# Minibinder mutations against an LptA/OstA family protein

The target is an LptA/OstA family protein from Gammaproteobacteria, or possibly one domain of it.

Target sequence: VVLRQGSMQVESDEASLYQAESRAELNGDVRIRDNGALIVGDHADVQLDTGEAKVDNAEYVMHKSRIRGNALYAKRAENAIIRLKDGTYTTCEPNSNAWQLKGSNITLNPATGFGTATNV

Starting minibinder: PPPLVPRTVGGTVEFRPVEDDGVEYLELRYLARDPDDPSRLRWVTQRVRLRDGSPEIVESVPA

Structure prediction before any mutation:
């Protein structure tokens, strides 16, 4: 199943559409692609009016900035800010294990690269 | 990968990528206790090379 909202493309094994809410629920091999970012997980909720999304058990890659990590869930806001719960952040190459930043809440601005992490 | 664990008071770290003389870093800013006087706080600026670097403290000033 493939869905599009603006510049965002979402793929999954299964999708349920809730038209009264303008919302989609996605299950199985969820992949969200937008402007060089990829978020994968096993479940997602997407607001079709805004492109806001929550991806459960998320792994993410931001190819242009060379940022990658994982989270219990990742939320992408309409303004593109990404919030991670129990997340990690690194710019090391995929096969490098030099370091990572861990926090209970991580906020990323993909336009500037600025972020914050709490409970570090 | 081993976690980078800044010794922050309050557990909050700001971070951003920076470039200095052609070298890319992740720059961290956080509040920490003064090692000589634990009742006092200091702002710490620390840099880690983005790809493979060890962390290094670049600045530590009284809060």

Nothing here has been tested in the lab: all structures and all changes in binding are computer predictions.

## 1. What happens when binder Phe15 becomes Ser?

With Phe15 to Ser, computed binding goes down. In the starting design, Phe15 sits in the binder's first strand, where its backbone hydrogen bonds to target Gly115 and its side chain lies against target Tyr89, Leu101, Leu108, Gly115 and Thr116. The mutant cannot be placed reliably on the target. Serine is small and polar, so it probably leaves this largely hydrophobic patch uncovered. Phe15 stays.

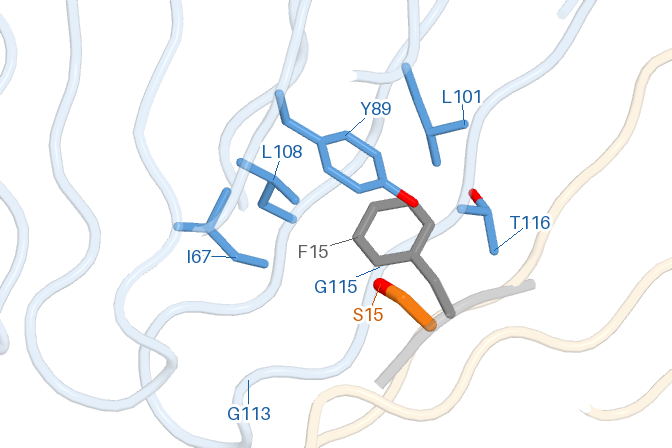
Binder Phe15 to Ser near target Tyr89, Leu101 and Leu108, with the old side chain gray, the new one orange and target residues blue. Throughout, dashed lines are the polar contacts of just the one model drawn; the text counts only contacts that most of the models share.

## 2. How does the binder fare with Lys in place of Pro1?

Pro1 to Lys underperforms the starting design in silico. Pro1 begins the binder's N-terminal loop, resting on target Asn97 and Gln100 and hydrogen bonding to Gln100 through its backbone. The lysine version has no dependable bound structure. A compact, rigid ring may suit this spot better than a long, flexible, charged side chain, and the proline is kept.

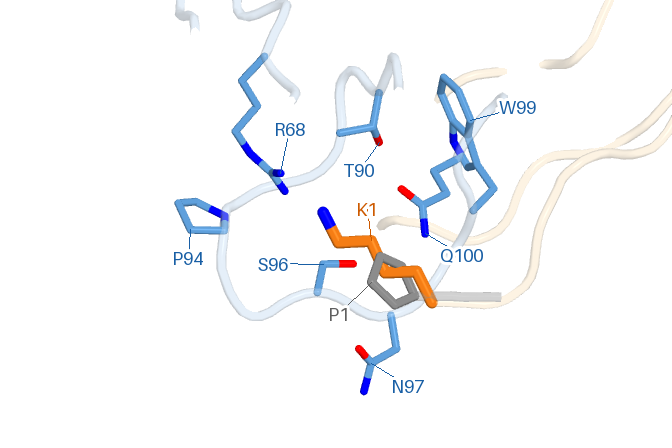
Binder Pro1 to Lys, with target Asn97, Trp99 and Gln100.

## 3. What does Glu do at binder position 4?

Leu4 to Glu is predicted to be damaging, so the starting design stands. Leu4, in the same loop, makes a backbone-to-backbone hydrogen bond with target Gln100. Glutamate could in principle make that bond too, yet the mutant's position on the target is uncertain. The known contact does not explain the loss, though putting a charge where a hydrophobic side chain was may unsettle the loop.

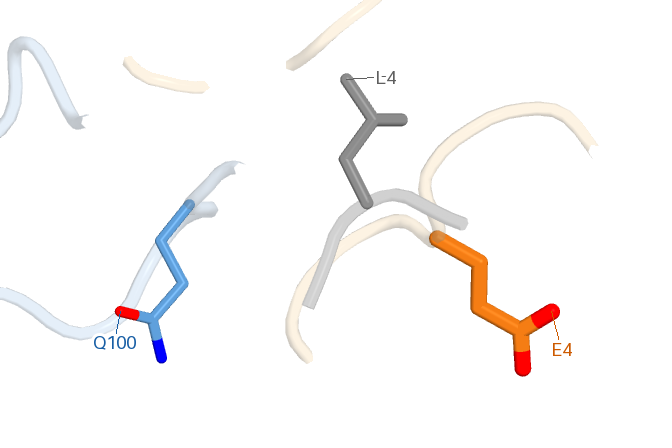
Binder Leu4 to Glu, beside target Gln100.

## 4. What is the effect of Val at binder position 15?

Computed binding goes down sharply with Phe15 to Val, and the mutation is dropped. No trustworthy complex emerges. Valine is hydrophobic and well suited to strands, but it is probably too short to span target Tyr89, Leu101 and Leu108 as the ring does. Size cannot be the whole story, since the smaller serine costs less.

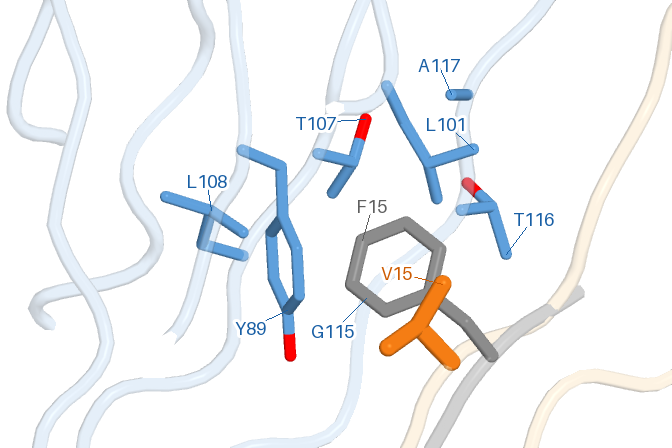
Binder Phe15 to Val, among target Tyr89, Leu101, Leu108 and Ala117.

## 5. What follows from changing binder Gly11 and Arg51 together?

Gly11 to Val with Arg51 to Asp is predicted to be tolerated, about level with the starting design, which remains the best design so far. Both positions are in loops. Gly11 makes backbone hydrogen bonds with target Asn119 and Val120, whereas Val11 keeps the bond to Asn119 and leans on target Thr118. Arg51 lies against target Arg66, an unfavorable meeting of positive charges, while Asp51 only grazes target Glu93 and Ser96.

Elsewhere, binder Thr12 gains contact with target Thr116, and binder Leu50 trades its packing on target Thr91 for a hydrogen bond to target Trp99. Binder Pro2 loses its bond to target Gln100, and binder Pro6 leaves target Val120. The gains and losses may simply cancel.

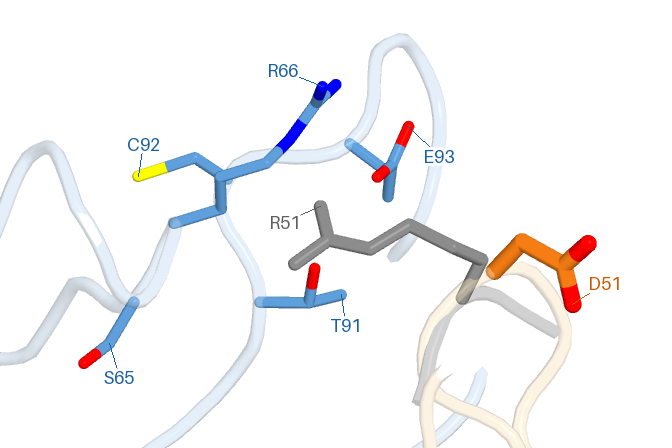
Binder Arg51 to Asp, with target Arg66, Thr91 and Glu93.

## 6. How does Leu compare with Phe at binder position 15?

Phe15 to Leu underperforms in silico and is not kept. Leucine is a fairly large hydrophobic residue, but the model finds no convincing placement for this binder. The patch around target Tyr89, Leu101 and Leu108 seems to prefer the broad, flat face of an aromatic ring to a branched chain.

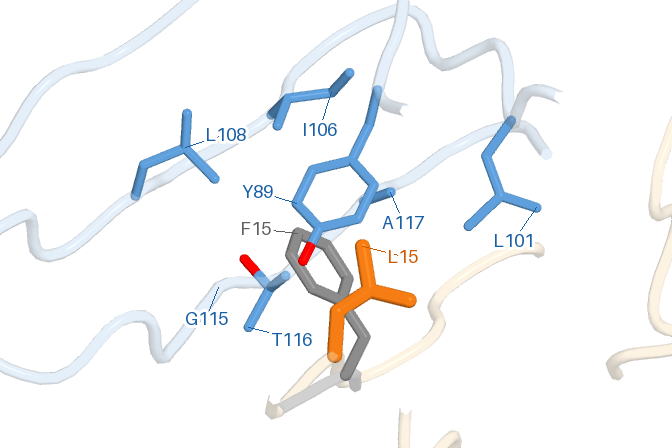
Binder Phe15 to Leu, surrounded by target Tyr89, Leu101, Ile106 and Leu108.

## 7. What happens when binder Glu24 becomes Val?

Computed binding is essentially unchanged by Glu24 to Val, so the starting design is retained. Glu24, in the second strand, forms a salt bridge with target Arg66, while Val24 has no lasting contact with the target. Binder Arg51 also loses its contact with Arg66. Either the salt bridge contributes little, or its loss is offset by separating the two arginines.

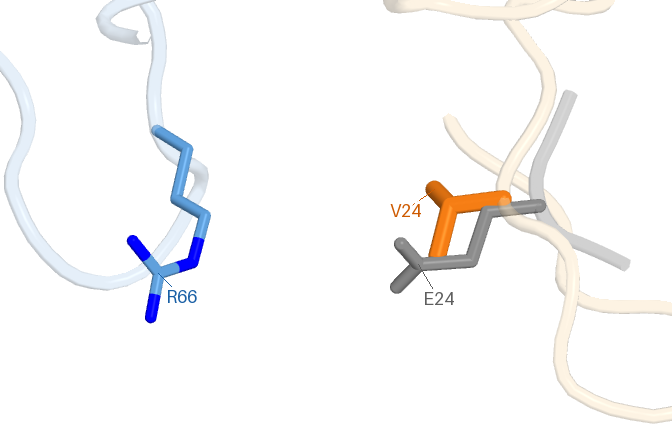
Binder Glu24 to Val, next to target Arg66.

## 8. What do Asn11 and Leu17 do together in the binder?

Gly11 to Asn with Pro17 to Leu outperforms the starting design in silico and becomes the best design so far. Asn11 keeps the backbone hydrogen bond to target Asn119 but not the one to Val120. In the first strand, Pro17 only rests against target Gly113. Leu17 keeps that contact, reaches target Ile67 and adds a backbone hydrogen bond with Gly113. Unlike proline, leucine has a backbone NH to donate, which may help the strand pair with the target.

Binder Leu50 also gains a hydrogen bond to target Trp99, while binder Pro2 lets go of target Ala98 and Gln100, and binder Pro6 of target Val120. This design alone cannot divide the credit between the mutations, and both are carried forward.

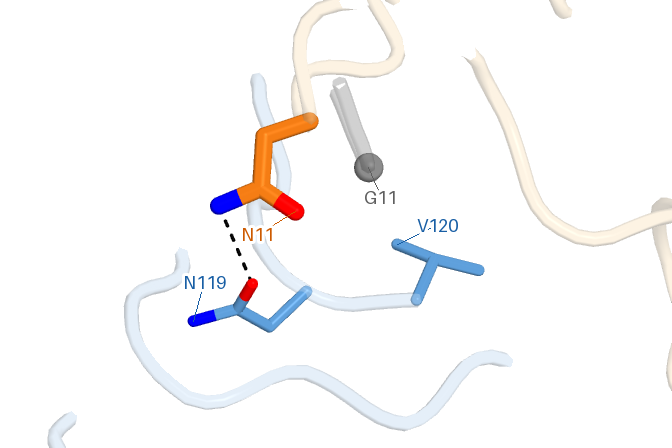
Binder Gly11 to Asn, with target Asn119 and Val120.

## 9. How does the binder respond to Trp13 and Met17?

Val13 to Trp with Leu17 to Met is predicted to be severely damaging, and neither is adopted. Val13, in the first strand, pairs its backbone with target Ala117 and touches target Val120, while Leu17 meets target Ile67 and Gly113. The double mutant has no reliable docked structure. Tryptophan may be too bulky for valine's space, or methionine may fit less snugly than leucine; the two effects cannot be separated.

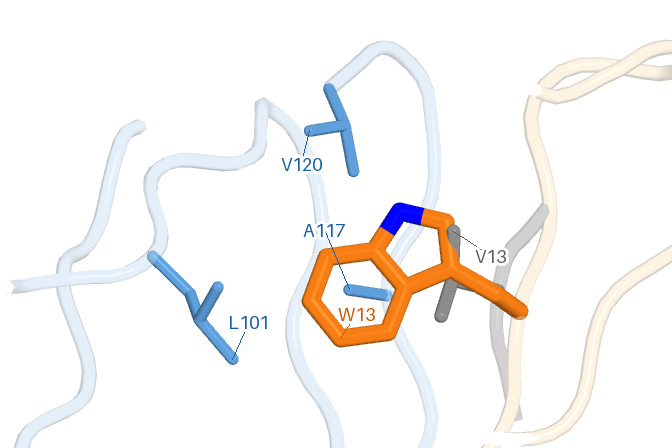
Binder Val13 to Trp, near target Leu101, Ala117 and Val120.

## 10. What does Phe do at binder position 4?

Leu4 to Phe underperforms in silico by a wide margin, so leucine stays. In the best design so far, Leu4 nestles against target Trp99 and Leu101. With phenylalanine, the arrangement of the complex becomes uncertain. Taken with the glutamate result, this suggests that the site needs both a hydrophobic side chain and the right shape, and that a rigid ring crowds it.

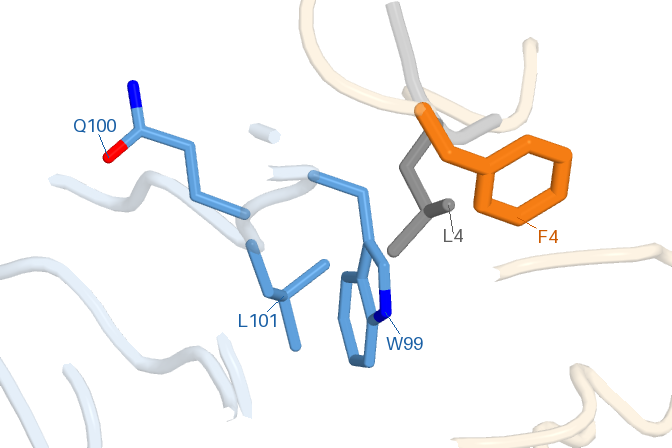
Binder Leu4 to Phe, with target Trp99, Gln100 and Leu101.

## 11. What comes of Ala at binder positions 14 and 53?

Computed binding goes down with Glu14 to Ala and Gly53 to Ala, and the pair is set aside. Glu14, in the first strand, lies against target Phe114, whereas Ala14 only brushes target Gly115 and Thr116. In the fourth strand, position 53 swaps a faint contact with target Trp99 for an equally faint one with Ala98.

Binder Pro2 and Pro6 regain their earlier contacts, but binder Leu4 comes away from target Trp99 and Leu101. Lost packing at positions 4 and 14 could account for the decline, though neither mutation can be singled out.

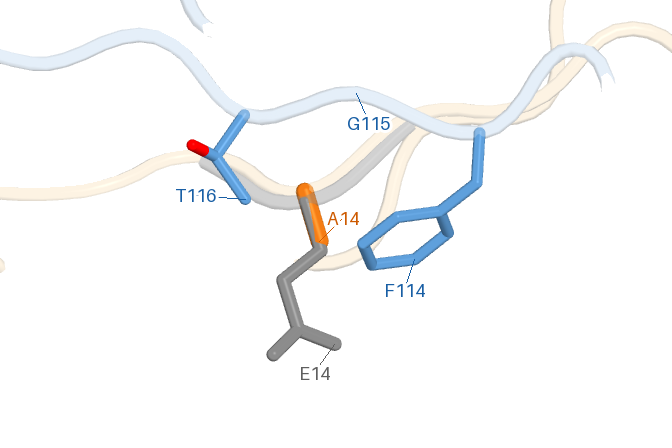
Binder Glu14 to Ala, alongside target Phe114, Gly115 and Thr116.

## 12. How do Arg15 and Tyr26 affect the binder?

Phe15 to Arg with Leu26 to Tyr is predicted to be highly damaging, leaving the best design so far unchanged. Leu26, in the second strand, sits on target Tyr89 and Trp99, so it shares Tyr89 with binder Phe15. The mutant yields no credible bound arrangement. Arginine would bring a charge into a hydrophobic patch and tyrosine would add bulk beside it, and either could be responsible.

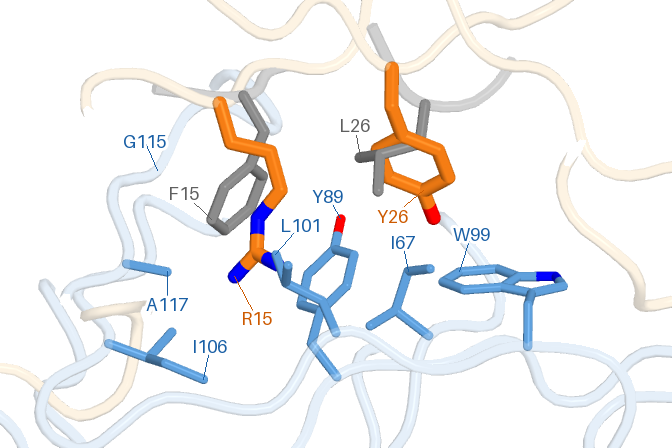
Binder Phe15 to Arg and Leu26 to Tyr, laid onto the earlier design's pose, with target Tyr89, Trp99 and Leu101.

## 13. What happens when binder Pro3 becomes Arg?

Pro3 to Arg underperforms the best design so far in silico and is not kept here. Pro3, in the N-terminal loop, has no persistent target contact in that design, while Arg3 lies along target Lys102. Binder Pro2 recovers its contacts with target Ala98 and Gln100, as does binder Pro6 with target Val120. However, the hydrogen bonds from binder Leu17 to target Gly113 and from binder Leu50 to target Trp99 disappear. The loop's gains may come at the expense of the fit elsewhere.

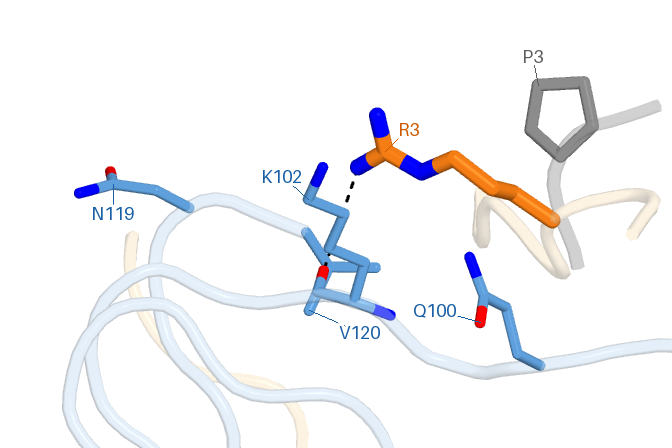
Binder Pro3 to Arg, near target Gln100, Lys102 and Asn119.

## 14. What is the effect of returning binder position 17 to Pro?

With Leu17 to Pro, computed binding goes down steeply. Leu17 touches target Ile67 and Gly113 and hydrogen bonds to the Gly113 backbone, while the proline version cannot be positioned with confidence. Proline has less reach and no backbone NH. Because Asn11 is still present, this reversal indicates that the gain in design 8 depends on Leu17, which stays.

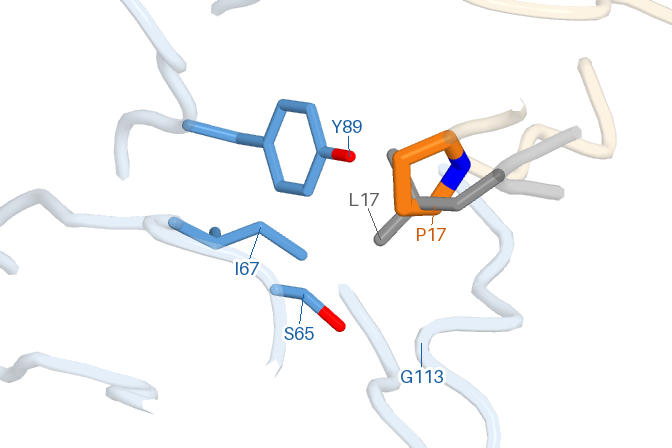
Binder Leu17 to Pro, with target Ser65, Ile67 and Gly113.

## 15. What does Asp do as a single mutation at binder position 51?

Arg51 to Asp is predicted to be advantageous and gives the new best design so far. By this stage Arg51 only skims target Glu93 and Asn95, and Asp51 makes no steady contact at all. The gain appears nearby, where binder Val48 in the third strand settles against target Trp99. The benefit is therefore probably indirect, perhaps through the shape of the loop. In design 5 the same mutation brings no net change, but there it comes with Val11 and Pro17.

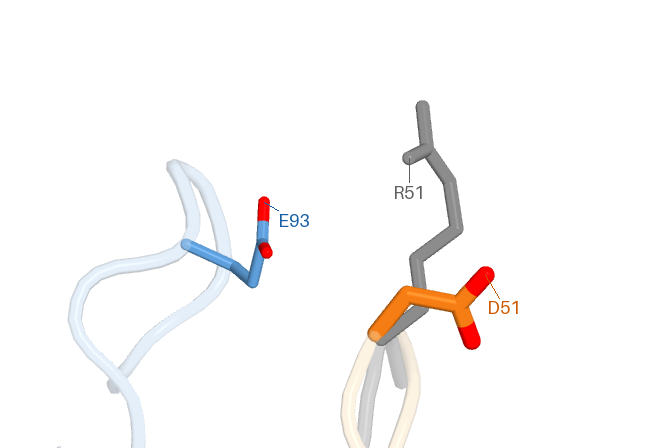
Binder Arg51 to Asp, shown with target Glu93.

## 16. How does Leu compare with Asp at binder position 51?

Asp51 to Leu underperforms heavily in silico, so Asp51 is retained. The mutant has no well-defined place on the target. Since Asp51 has no regular target partner, contacts do not explain the result. This loop position may simply favor a polar residue, which both aspartate and arginine are.

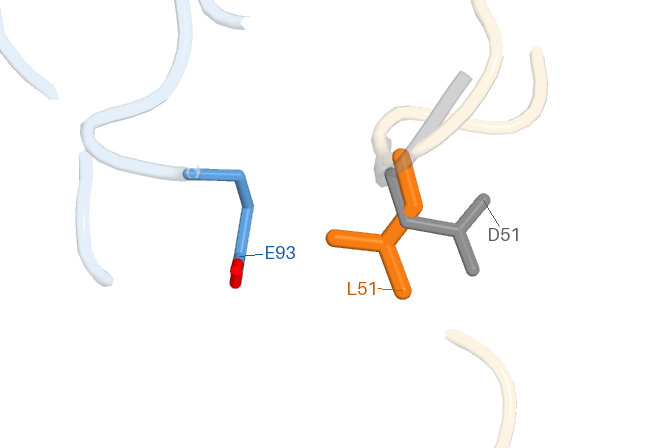
Binder Asp51 to Leu, laid onto the earlier design's pose, with target Glu93.

## 17. What happens with Gln at binder position 15?

Phe15 to Gln sends computed binding far down and is discarded. In the best design so far, the ring touches target Ile106 as well as Tyr89, Leu101, Leu108, Gly115 and Thr116. With glutamine, no reliable complex is predicted. Its polar amide is probably a poor match for this surface, and like every other replacement tried here, it lacks the aromatic ring.

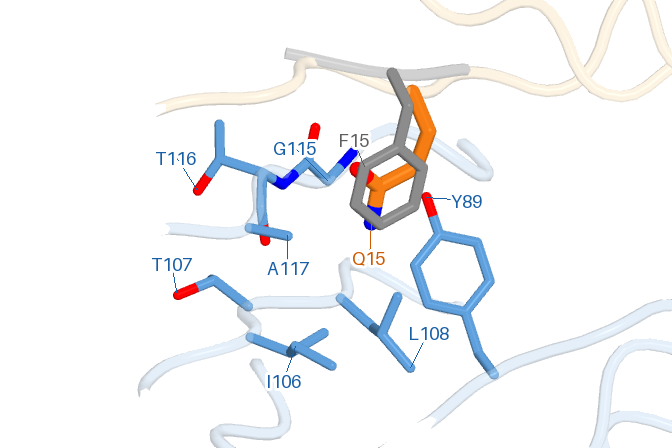
Binder Phe15 to Gln, among target Tyr89, Ile106, Leu108 and Thr116.

## 18. How does Arg3 fare in a binder that carries Asp51?

Here Pro3 to Arg outperforms the best design so far in silico and is carried forward. Where Pro3 has no stable contact, Arg3 lies along target Lys102 and hydrogen bonds to the backbones of target Lys102 and Asn119. Binder Pro1 gains contact with target Asn97 and a hydrogen bond to Gln100, and binder Pro2 rests on target Ala98.

Arginine's long side chain can donate hydrogen bonds to separate stretches of backbone, which may anchor the loop. Those bonds are absent in design 13, which differs only in having Arg51, so the value of this mutation depends on its background.

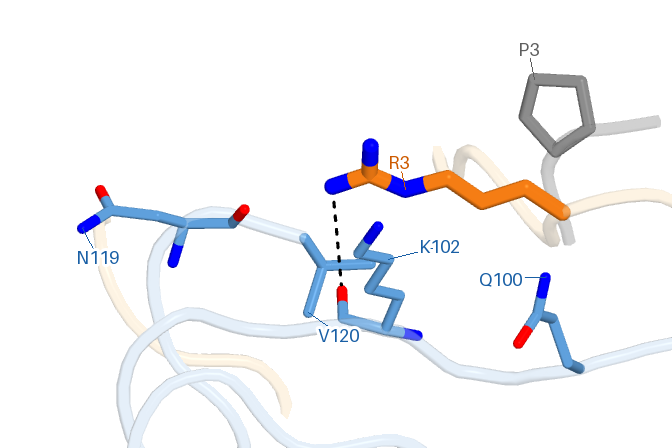
Binder Pro3 to Arg, with target Gln100, Lys102, Asn119 and Val120.

## 19. What does Ala do in place of binder Pro6?

Pro6 to Ala is predicted to be very damaging, and proline stays. Pro6, in the N-terminal loop, rests on target Val120, while the alanine mutant has no dependable bound structure. Designs 8 to 14 build on a binder that does without this contact, so the ring's stiffening of the loop may matter more than its packing.

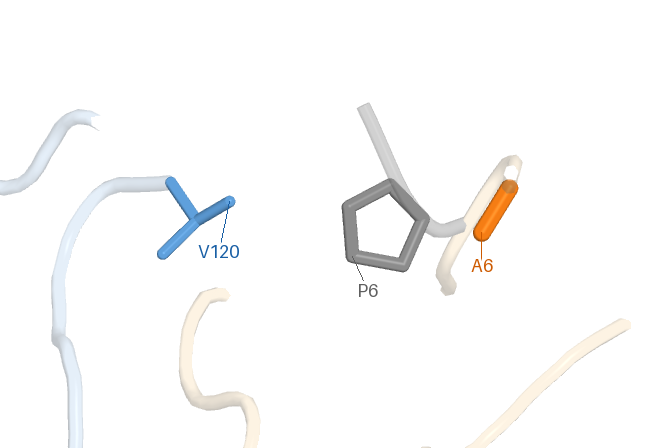
Binder Pro6 to Ala, beside target Val120.

## Which design is best overall, and what does this target want?

Design 18 is the best overall, with computed binding far above that of the starting design and a confidently predicted interface. It carries Pro3 to Arg, Gly11 to Asn, Pro17 to Leu and Arg51 to Asp.

Final sequence: PPRLVPRTVGNTVEFRLVEDDGVEYLELRYLARDPDDPSRLRWVTQRVRLDDGSPEIVESVPA

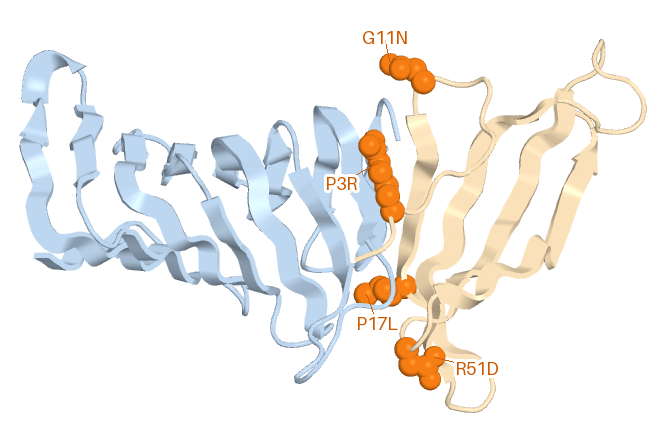
The whole final complex, with the target pale blue, the binder pale orange and the side chains that differ from the start as orange spheres.

The predictions favor a binder strand that pairs with the target's backbone, with binder Asn11, Val13 and Phe15 bonding to target Asn119, Ala117 and Gly115. Position 15 is best served by phenylalanine, covering target Tyr89, Leu101, Ile106 and Leu108. Position 17 favors leucine, which in the final model lies against target Ser65 and Ile67. Binder Leu4, Leu26 and Leu50 supply medium-sized hydrophobic side chains around target Trp99.

In the N-terminal loop, the predictions favor prolines at positions 1 and 6, backbone pairing with target Gln100, and arginine at position 3 when position 51 is aspartate. The salt bridge to target Arg66 appears dispensable. They argue against smaller or polar residues at binder position 15, glutamate or phenylalanine at 4, proline at 17 and leucine at 51. Larger residues at 13 and 26 are also suspect, although each was tried only alongside another mutation.